The starting design is a 113-residue nanobody (VHH) modelled against an HMA domain-containing protein from Sphingobacteriaceae. All structures here are computed, and every stated effect on binding comes from a calculation, with no experiment behind it. Residues are numbered sequentially along each chain, without an antibody numbering scheme.

Target sequence: MKSLKFWMAIATLPFISLSARAQFLKAEIQVSGLTCSMCQLATQKALKTIPFISDIKPDLNKNIYVVTFKKDQPVELDQIKSKIKGAGFSVSDLAVVFNFENQKIENNYHFKYGGNIYHFMNVPARTLDGQVKLSLLDKDFVPSAEFKKIAAQTTYPCYKSGYMGKERVYHVTI

Starting nanobody: DVQLQASGGGSVQAGGSLRLSCVASQNIDMLGGMGWYRQVPGSQRERVALIIGDLPIYAGSVEGRFTISRDNAKNSIYLQMNNLKPEDSAVYYCRANSYDFYWGQGTQVTVSS

This is the structural model for those sequences.
């Protein structure tokens, strides 16, 4: 009597298809008024006091700071601006790298993340997946002349106030 | 990543015109925003023009004299510079709102009085 039990223990190698988690990864910050090494040091020290920043690398040739965010801490972009202003300088350009998970966007889309709203301005409809650089357009994240120009041409009250009700709204483009 | 190549600089007398070009390695309608920057030796780089979608934005020092434009079919942006002044002499760079600074070396503009 043949009863051949075929034990095919197919070692299923786990096919790990990891989707990267939606999160902020890093920022690129251009700071006005950095004319000396002491000014650059003061700015770097101010940024180091921010609890969600894990690393700061100045790039003197590009006149920017590259900051890496801590995993699992909320990112509050206003703290970056406030610390730089407190050190006596100003932000002239801020971009953040965000990892998206298959996120559909369109012009005027309001992306809720981490207790804040990110309003996409002047973007085409598309799906964002993976690392995407977002440029901030808000007051004190761009030169004041640029803010005034955008504010004069937008109809969004939240652009001028920075709020929708009690929620902070940042304005971004890709 | 986007790679950018700026060109079109040169020498011109005050009141003259130049047109700068910047060619992107990718379709620029995917980049959201693009800009022109300039730098005088010993100074910080400053943004002189930005185009976000169809919205051009200029620094006050160049408004009315410079015009940024985009040609998506050629993956290019342009900076038309009219009524040039000696103060406009600088190295001009283009940049995308993409992942990196572009990798171009810039283009020199020299305006003699």
């Amino acid at each position: 009597m043949k009863s051949l039990k075929f034990w095919m223990a197919i070692a299923t190698l786990p096919f790990i298809s990891l989707s990267a988690r939606a999160q902020f990864l890093k920022a690129e910050i251009q700071v006005s008024g950095l004319t000396c090494s002491m000014c650059q040091l003061a700015t770097q020290k101010a940024l180091k006091t921010i609890p969600f920043i894990s690393d700061i690398k100045p790039d003197l040739n590009k006149n920017i700071y590259v900051v890496t965010f801590k995993k699992d801490q909320p990112v509050e972009l206003d703290q970056i601006k406030s610390k730089i202003k407190g050190a006596g300088f100003s932000v002239s350009d801020l971009a953040v790298v965000f990892n998206f998970e298959n996120q559909k966007i369109e012009n005027n889309y309001h992306f809720k993340y981490g207790g804040n709203i990110y309003h996409f301005m002047n973007v085409p409809a598309r799906t964002l997946d993976g690392q995407v650089k977002l440029s901030l357009l808000d007051k004190d994240f761009v030169p004041s002349a640029e803010f005034k120009k955008i504010a004069a041409q937008t109809t969004y009250p939240c652009y001028k106030s920075g709020y929708m009700g009690k929620e902070r709204v940042y304005h971004v483009t890709i | 990543d986007v790679q950018l190549q700026a060109s079109g600089g040169g020498s011109v007398q005050a009141g003259g015109s130049l047109r700068l070009s910047c060619v992107a390695s990718q379709n620029i309608d995917m980049l959201g925003g693009m800009g022109w920057y300039r730098q005088v030796p010993g100074s910080q780089r400053e943004r002189v023009a930005l185009i976000i979608g169809d919205l051009p934005i200029y620094a006050g020092s160049v408004e009315g004299r410079f015009t940024i434009s985009r040609d998506n079919a050629k993956n290019s942006i342009y900076l038309q510079m009219n009524n040039l002044k000696p103060e406009d002499s600088a190295v001009y760079y283009c940049r995308a709102n993409s992942y990196d600074f572009y990798w171009g070396q810039g283009t020199q503009v020299t305006v003699s009085s």

The nanobody uses all three CDRs and part of its framework. In CDR1, Met30 lies against target Arg126, while Gly32 and Gly33 pair their backbones with target Ile174. In CDR2, Ile52 rests on target Asn122, Leu137 and Thr173, and Leu55 and Ile57 cover a target helix running through Glu146, Lys149, Ile150 and Gln153. In CDR3, Arg95 forms salt bridges with target Glu28 and Asp93, and Tyr99 hydrogen-bonds through its backbone to target Lys133. From the framework, Gln44 and Arg45 bond to the target strand at Gln30 and Val31, Arg47 pairs with target Asp93 and Glu146, and Glu63 with target Lys149.

Each variant is made from, and compared with, the best design so far, called the template.

## Variant 1: CDR3

With Arg95Gln/Ser98Gly/Phe101Thr, predicted affinity falls sharply. In the template, Arg95 pairs with target Glu28 and Asp93, Ser98 grazes target Lys133, and Phe101 rests on target Lys62 and Ile64. The variant has no reliable pose. Losing both a charge and an aromatic ring is a plausible cause, though their effects cannot be separated.

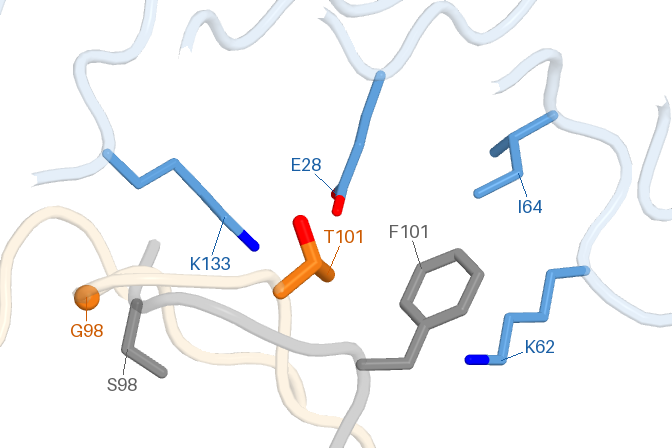
Phe101Thr and Ser98Gly laid onto the earlier pose near target Glu28, Lys62, Ile64 and Lys133, with old side chains gray, new ones orange and target residues blue. Only one of the repeated predictions is pictured each time, with dashes for its possible hydrogen bonds; some don't hold up in repeat predictions, and the text doesn't count them.

## Variant 2: CDR1 and CDR3

Met30Ser/Leu31Asn/Asp100Gln makes the modelled interaction much weaker. Met30 lies on target Arg126 in the template, whereas Leu31 and Asp100 only brush target Ile174 and Lys133, respectively. The mutations remove hydrophobic surface and an acid near a lysine, but without a dependable pose the cause stays open.

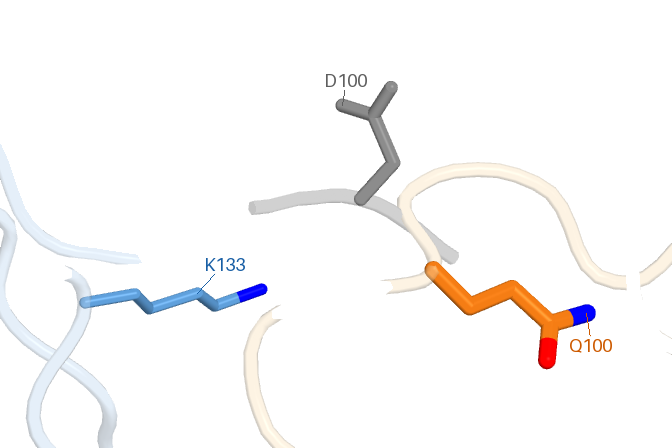
Asp100Gln beside target Lys133.

## Variant 3: CDR1

Gly33Thr is predicted to boost binding. Threonine keeps the backbone pairing with target Ile174 and adds a side-chain hydrogen bond to that residue's backbone, which probably secures the loop. Elsewhere, binder Asp100 gains a salt bridge with target Lys133, and Met30 loses its bond to target Arg126. This variant becomes the template.

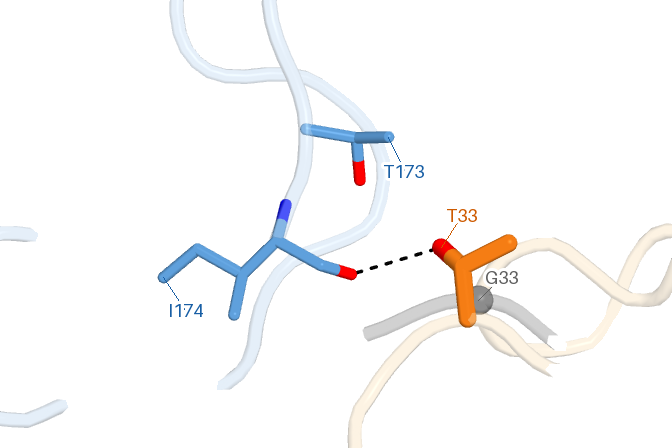
Gly33Thr with target Thr173 and Ile174.

## Variant 4: CDR1 and CDR3

Predicted binding is greatly reduced by Gly32Phe/Ser98Trp/Phe101Glu. In the template, Gly32 and Ser98 lightly touch target Ile174, and Phe101 just reaches target Lys62. These slight contacts do not explain the result, and the variant cannot be placed with confidence. Large rings replacing small residues might crowd the interface.

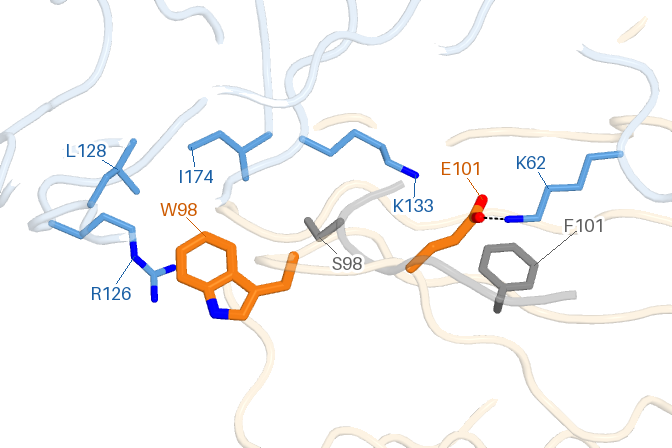
Ser98Trp and Phe101Glu amid target Lys62, Arg126, Leu128, Lys133 and Ile174.

## Variant 5: CDR3

For Ser98Asp/Tyr99Gly, predicted affinity rises sharply. Both old residues make only marginal contact. Now Asp98 forms a salt bridge with target Arg126, and Gly99 pairs its backbone with target Lys133. An acid suits this basic patch, and glycine may let the loop approach the strand, though neither mutation is tested alone.

The pose shifts: binder Thr33 settles onto target Ile174 and Ser43 bonds to target Asn63, while Arg95 loses its bridge to target Asp93 and Asn97 its bond to target Ser135. Both mutations are carried forward.

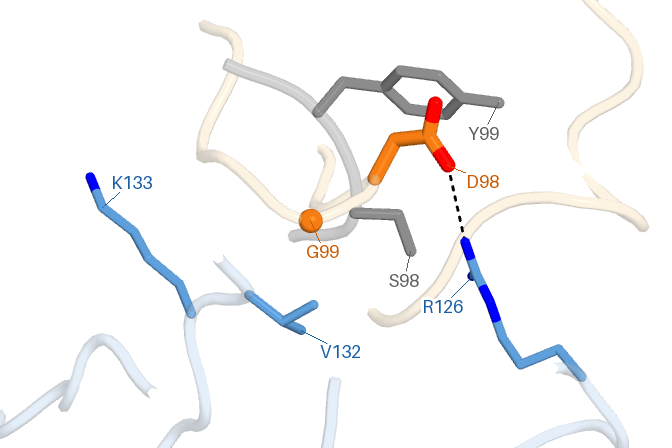
Ser98Asp and Tyr99Gly by target Arg126, Val132 and Lys133, with the old binder laid onto the new pose.

## Variant 6: CDR2

Leu55Phe/Pro56Ile leaves predicted binding about the same. Phe55 retains leucine's contacts with target Ile150 and Gln153 and extends to Asn122 and Thr154. Position 56, formerly just grazing target Lys149, gains a backbone hydrogen bond to Gln153. Binder Ile52 stops packing against target Asn122, perhaps offsetting these additions. The template is retained.

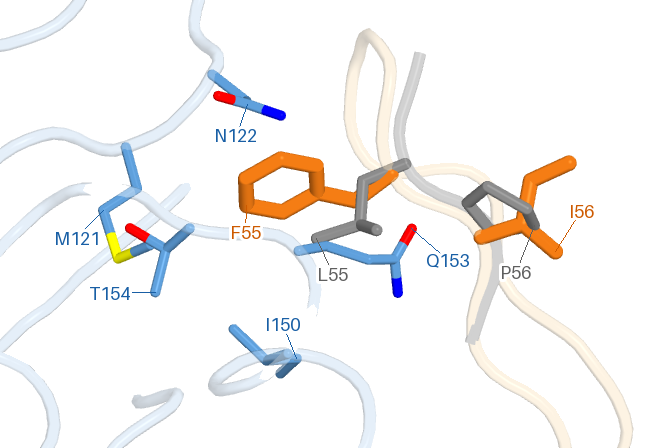
Leu55Phe and Pro56Ile near target Asn122, Ile150, Gln153 and Thr154.

## Variant 7: CDR1 and CDR2

Thr33Trp/Leu55Tyr is predicted to diminish binding severely. In the template, Thr33 fits against target Thr173 and Ile174, and Leu55 against target Ile150 and Gln153. No trustworthy pose emerges. Tryptophan may be too large for a position so close to the target backbone, but it is not tested separately.

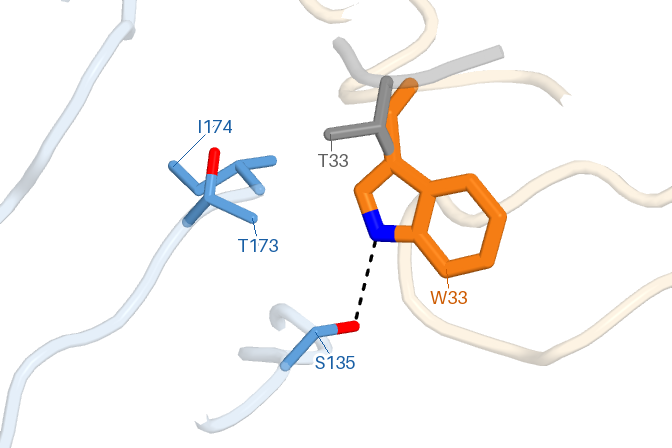
Thr33Trp beside target Ser135, Thr173 and Ile174.

## Variant 8: CDR1 and CDR3

The modelled interaction gets far weaker with Gly32Phe/Phe101Lys. Template Gly32 skims target Arg126 and Ile174, and Phe101 lies on target Ala95 and Lys133. The new pose is too uncertain to read. Lysine at 101 would exchange that ring packing for a positive charge beside another, although Phe32 could also contribute.

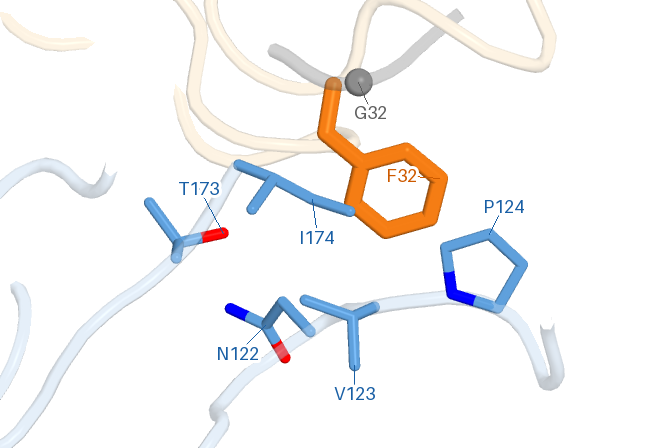
Gly32Phe near target Asn122, Val123, Pro124, Thr173 and Ile174.

## Variant 9: CDR1

After Met30Gly, predicted binding is essentially unchanged. Methionine hardly contacts target Arg126 in this template, and glycine makes a backbone hydrogen bond to it. The side chain appears dispensable, but the new bond brings no clear benefit, and the mutation is not adopted here.

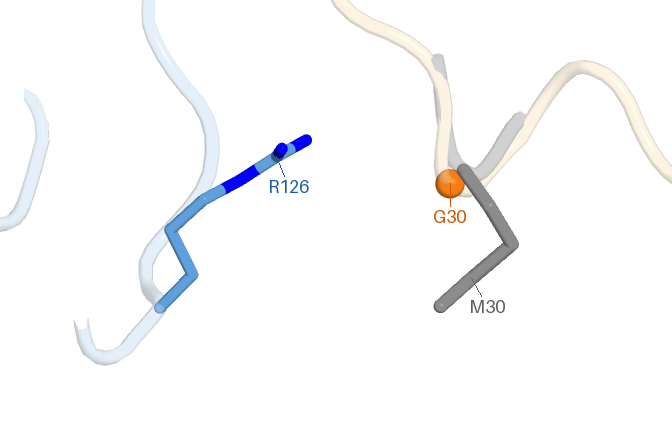
Met30Gly next to target Arg126.

## Variant 10: CDR2 and CDR3

Ile52Gln/Gly99Trp causes a steep fall in predicted affinity. Gln52 still contacts target Asn122, Leu137 and Thr173, but puts a polar amide on a partly hydrophobic surface. Trp99 lies on target Glu28 and Lys133, without glycine's backbone pairing to Lys133. The pose moves, undoing the Thr33 packing on target Ile174 and the Ser43 bond to target Asn63. Either mutation could be responsible.

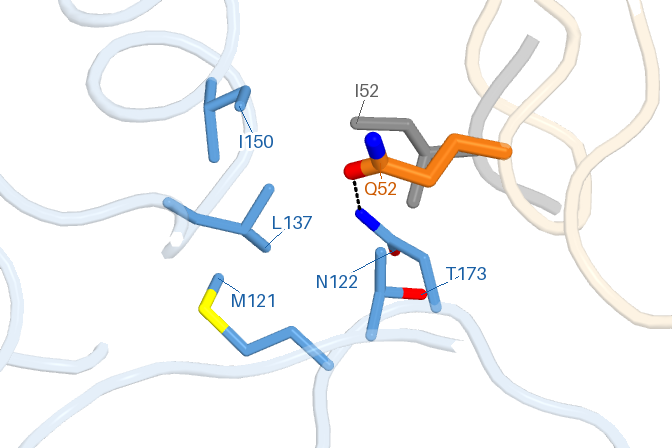
Ile52Gln among target Met121, Asn122, Leu137, Ile150 and Thr173.

## Variant 11: CDR1 and CDR2

Predicted binding is improved by Met30Gly/Pro56Leu/Tyr58Gln. Gly30 again bonds to target Arg126. Leu56 gains a backbone hydrogen bond to target Gln153, possibly because replacing proline frees the backbone. Gln58, like tyrosine, stays at the margin near target Glu146, and binder Leu55 moves from target Ile150 to Asn122.

Both new bonds also appear in variants 6 or 9 without a benefit, so the contacts do not fully explain the gain. All three mutations enter the template.

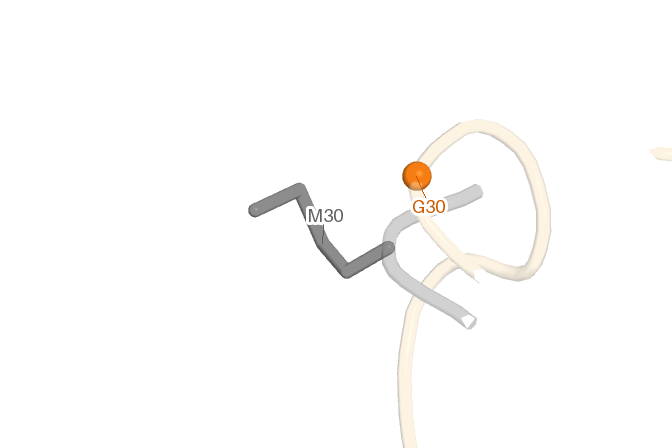
Met30Gly, with no target residue close enough to be drawn.

## Variant 12: CDR2

With Ile57Asn/Ala59Gln, the modelled interaction gets weaker. Ile57 covers target Glu146, Lys149 and Ile150, whereas Asn57 only brushes Gln153. Position 59 remains peripheral. The salt bridge from binder Glu63 to target Lys149 disappears, as do hydrogen bonds from Ser43 and Ile52. Lost hydrophobic packing on the helix is the likeliest reason.

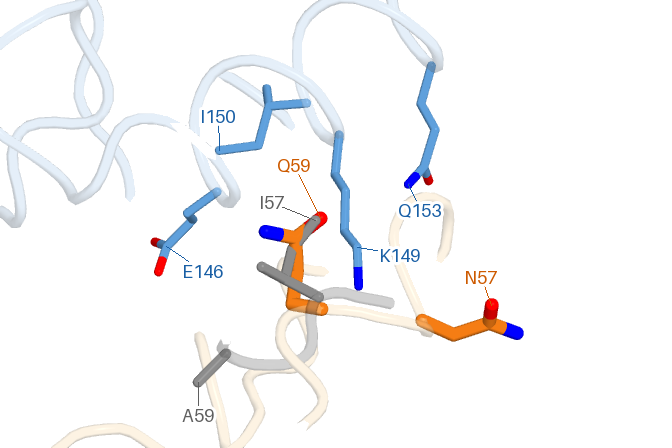
Ile57Asn and Ala59Gln by target Glu146, Lys149, Ile150 and Gln153, with the old binder laid onto the new pose.

## Variant 13: CDR2 and CDR3

Gly53Ala/Asp100Phe/Phe101Leu greatly reduces predicted binding. Template Gly53 sits at the edge of target Asn122, Asp100 pairs with target Lys133, and Phe101 covers target Ala95 and Lys133. The variant yields no credible pose. Phenylalanine cannot supply the salt bridge, though the other mutations may matter too.

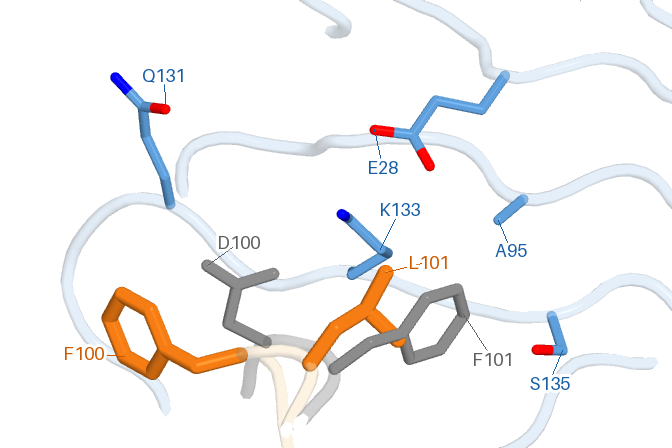
Asp100Phe and Phe101Leu laid onto the earlier pose near target Glu28, Ala95, Gln131, Lys133 and Ser135.

## Variant 14: CDR1

Predicted affinity holds roughly level for Gly32Ser/Thr33Tyr. Ser32 turns a glancing contact into hydrogen bonds with target Thr173 and the backbone of Asn122. Tyr33 keeps the backbone pairing with target Ile174 and packs against Ser135 and Thr173, so a ring can fit here. Binder Arg95 regains target Asp93, but Gly30 and Ser43 lose their hydrogen bonds. The changes seem to balance, and the template stands.

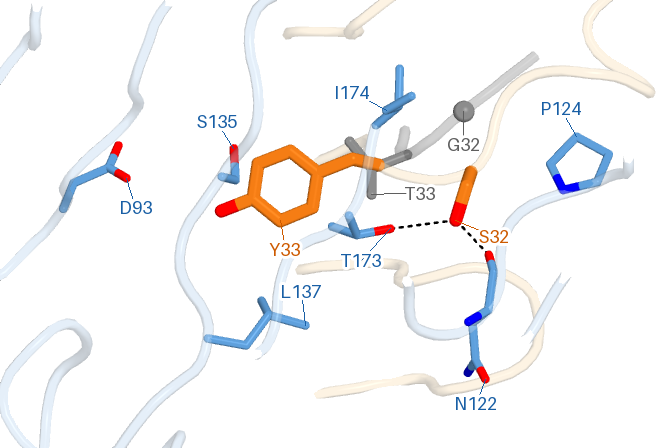
Gly32Ser and Thr33Tyr near target Asn122, Ser135, Thr173 and Ile174.

## Variant 15: CDR1 and CDR2

Gly32Tyr/Leu55Tyr has little effect on predicted binding. Tyr32 lies along target Asn122, Val123 and Pro124, where glycine makes little contact. Tyr55 extends leucine's reach to target Met121 and Ile150 and hydrogen-bonds to Thr154. However, binder Thr33 loses its pairing and packing with target Ile174, which may cancel the gains. Neither mutation is kept, but their tolerance points toward Trp33 as the problem in variant 7 and Lys101 in variant 8.

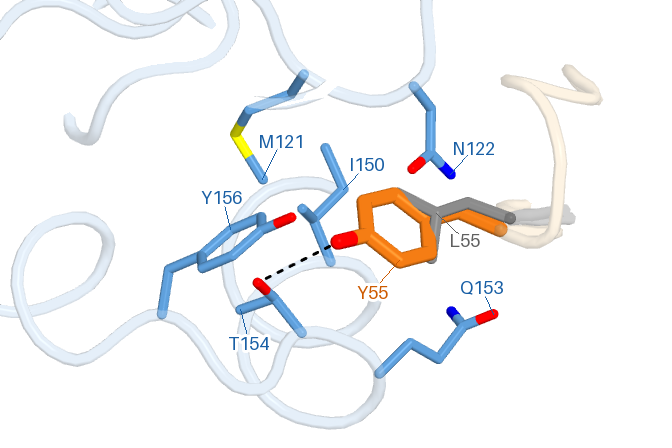
Leu55Tyr among target Met121, Asn122, Ile150, Gln153, Thr154 and Tyr156.

## Variant 16: CDR2 and CDR3

Ala59Leu/Gly99Ile/Phe101Gln is predicted to diminish binding. Leu59 rests on target Glu146, which alanine scarcely reaches, and Ile99 preserves the backbone pairing with target Lys133, so that bond does not require glycine. Gln101 still touches Lys133 but gives up target Ala95. Binder Thr33 also loses its packing on target Thr173 and Ile174, and Gly30 its bond to Arg126, suggesting a looser fit beyond the mutated sites.

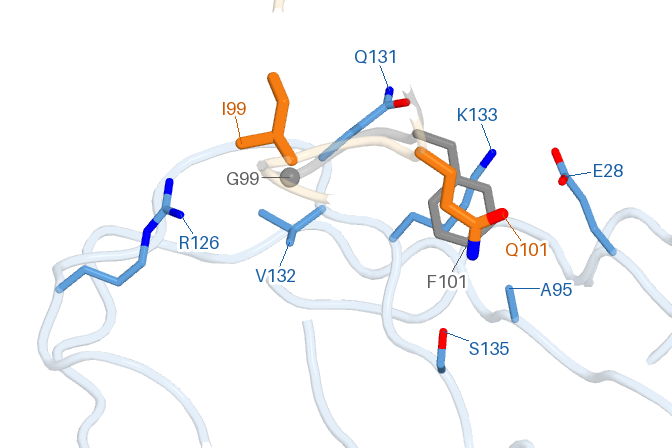
Gly99Ile and Phe101Gln near target Ala95, Arg126, Val132 and Lys133.

## Variant 17: CDR2 and CDR3

Under Gly53Lys/Asp100Trp, predicted affinity falls a long way. Lys53 packs against target Asn122, which glycine only skirts. Trp100 lies on target Val97 and Lys133 in place of the salt bridge, and binder Asn97 loses its bond to the Lys133 backbone. Added packing apparently cannot replace these polar contacts, although losing glycine's flexibility at 53 might also be costly.

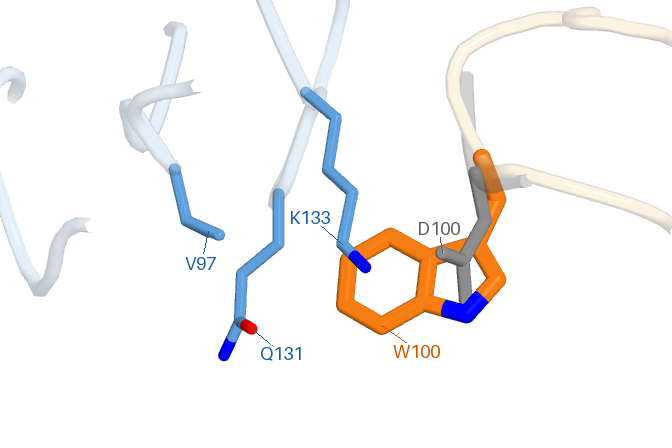
Asp100Trp against target Val97, Gln131 and Lys133.

## Variant 18: CDR2

The modelled interaction is about as strong with Ile52Leu/Ile57Leu as without. Leu52 keeps isoleucine's contacts and adds packing on target Asn122 and Ile150. Leu57 holds on to target Ile150 but lets go of Glu146 and Lys149. Staying hydrophobic seems to matter more than the exact branching. The template does not change.

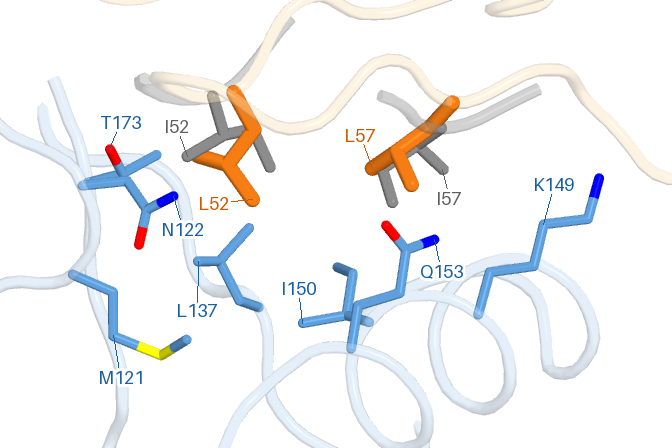
Ile52Leu and Ile57Leu among target Asn122, Leu137, Lys149, Ile150 and Thr173.

## The resulting design

The best design overall is variant 11, which carries Met30Gly/Gly33Thr/Pro56Leu/Tyr58Gln/Ser98Asp/Tyr99Gly. Its interface is modelled with confidence, and its predicted binding is far stronger than that of the start.

Final nanobody: DVQLQASGGGSVQAGGSLRLSCVASQNIDGLGTMGWYRQVPGSQRERVALIIGDLLIQAGSVEGRFTISRDNAKNSIYLQMNNLKPEDSAVYYCRANDGDFYWGQGTQVTVSS

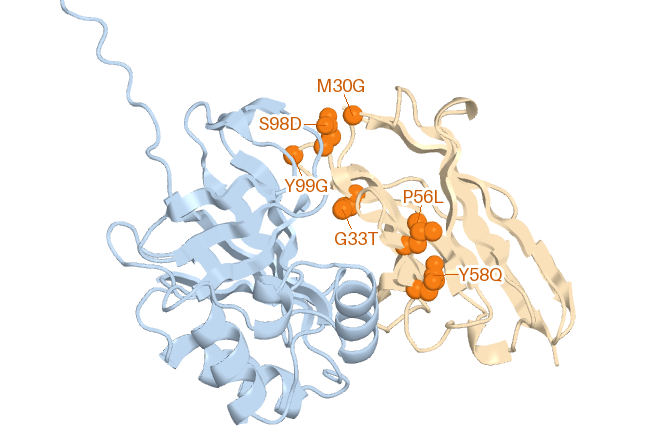
The whole final complex, with the target pale blue, the binder pale orange and side chains that differ from the start as orange spheres.

## What the target wants

The predictions favor acids at binder positions 98 and 100, facing target Arg126 and Lys133, with glycine between them pairing with the Lys133 backbone. They also favor Phe101 over target Ala95 and Lys133. Every variant replacing Asp100 or Phe101 has weaker predicted binding, though always alongside other mutations.

In CDR1, threonine at 33 against target Thr173 and Ile174 is the one gain traced to a single mutation, and tyrosine is tolerated together with Ser32. In CDR2, the models favor isoleucine or leucine at 52, by target Leu137, and at 57, on target Ile150. Gly30 and Leu56 contribute through their backbones. Framework Ser43, Gln44, Arg45, Arg47 and Glu63 supply hydrogen bonds and salt bridges in the final model, but no variant tests them.

The combinations to avoid, by these predictions, include tryptophan at 33 or 98 to 100, polar residues at 52, 57 or 101, phenylalanine at 32, or replacement of Gly53. Larger rings at 55 add contact without a predicted gain, so matching charges and preserving backbone pairing look more useful than adding bulk.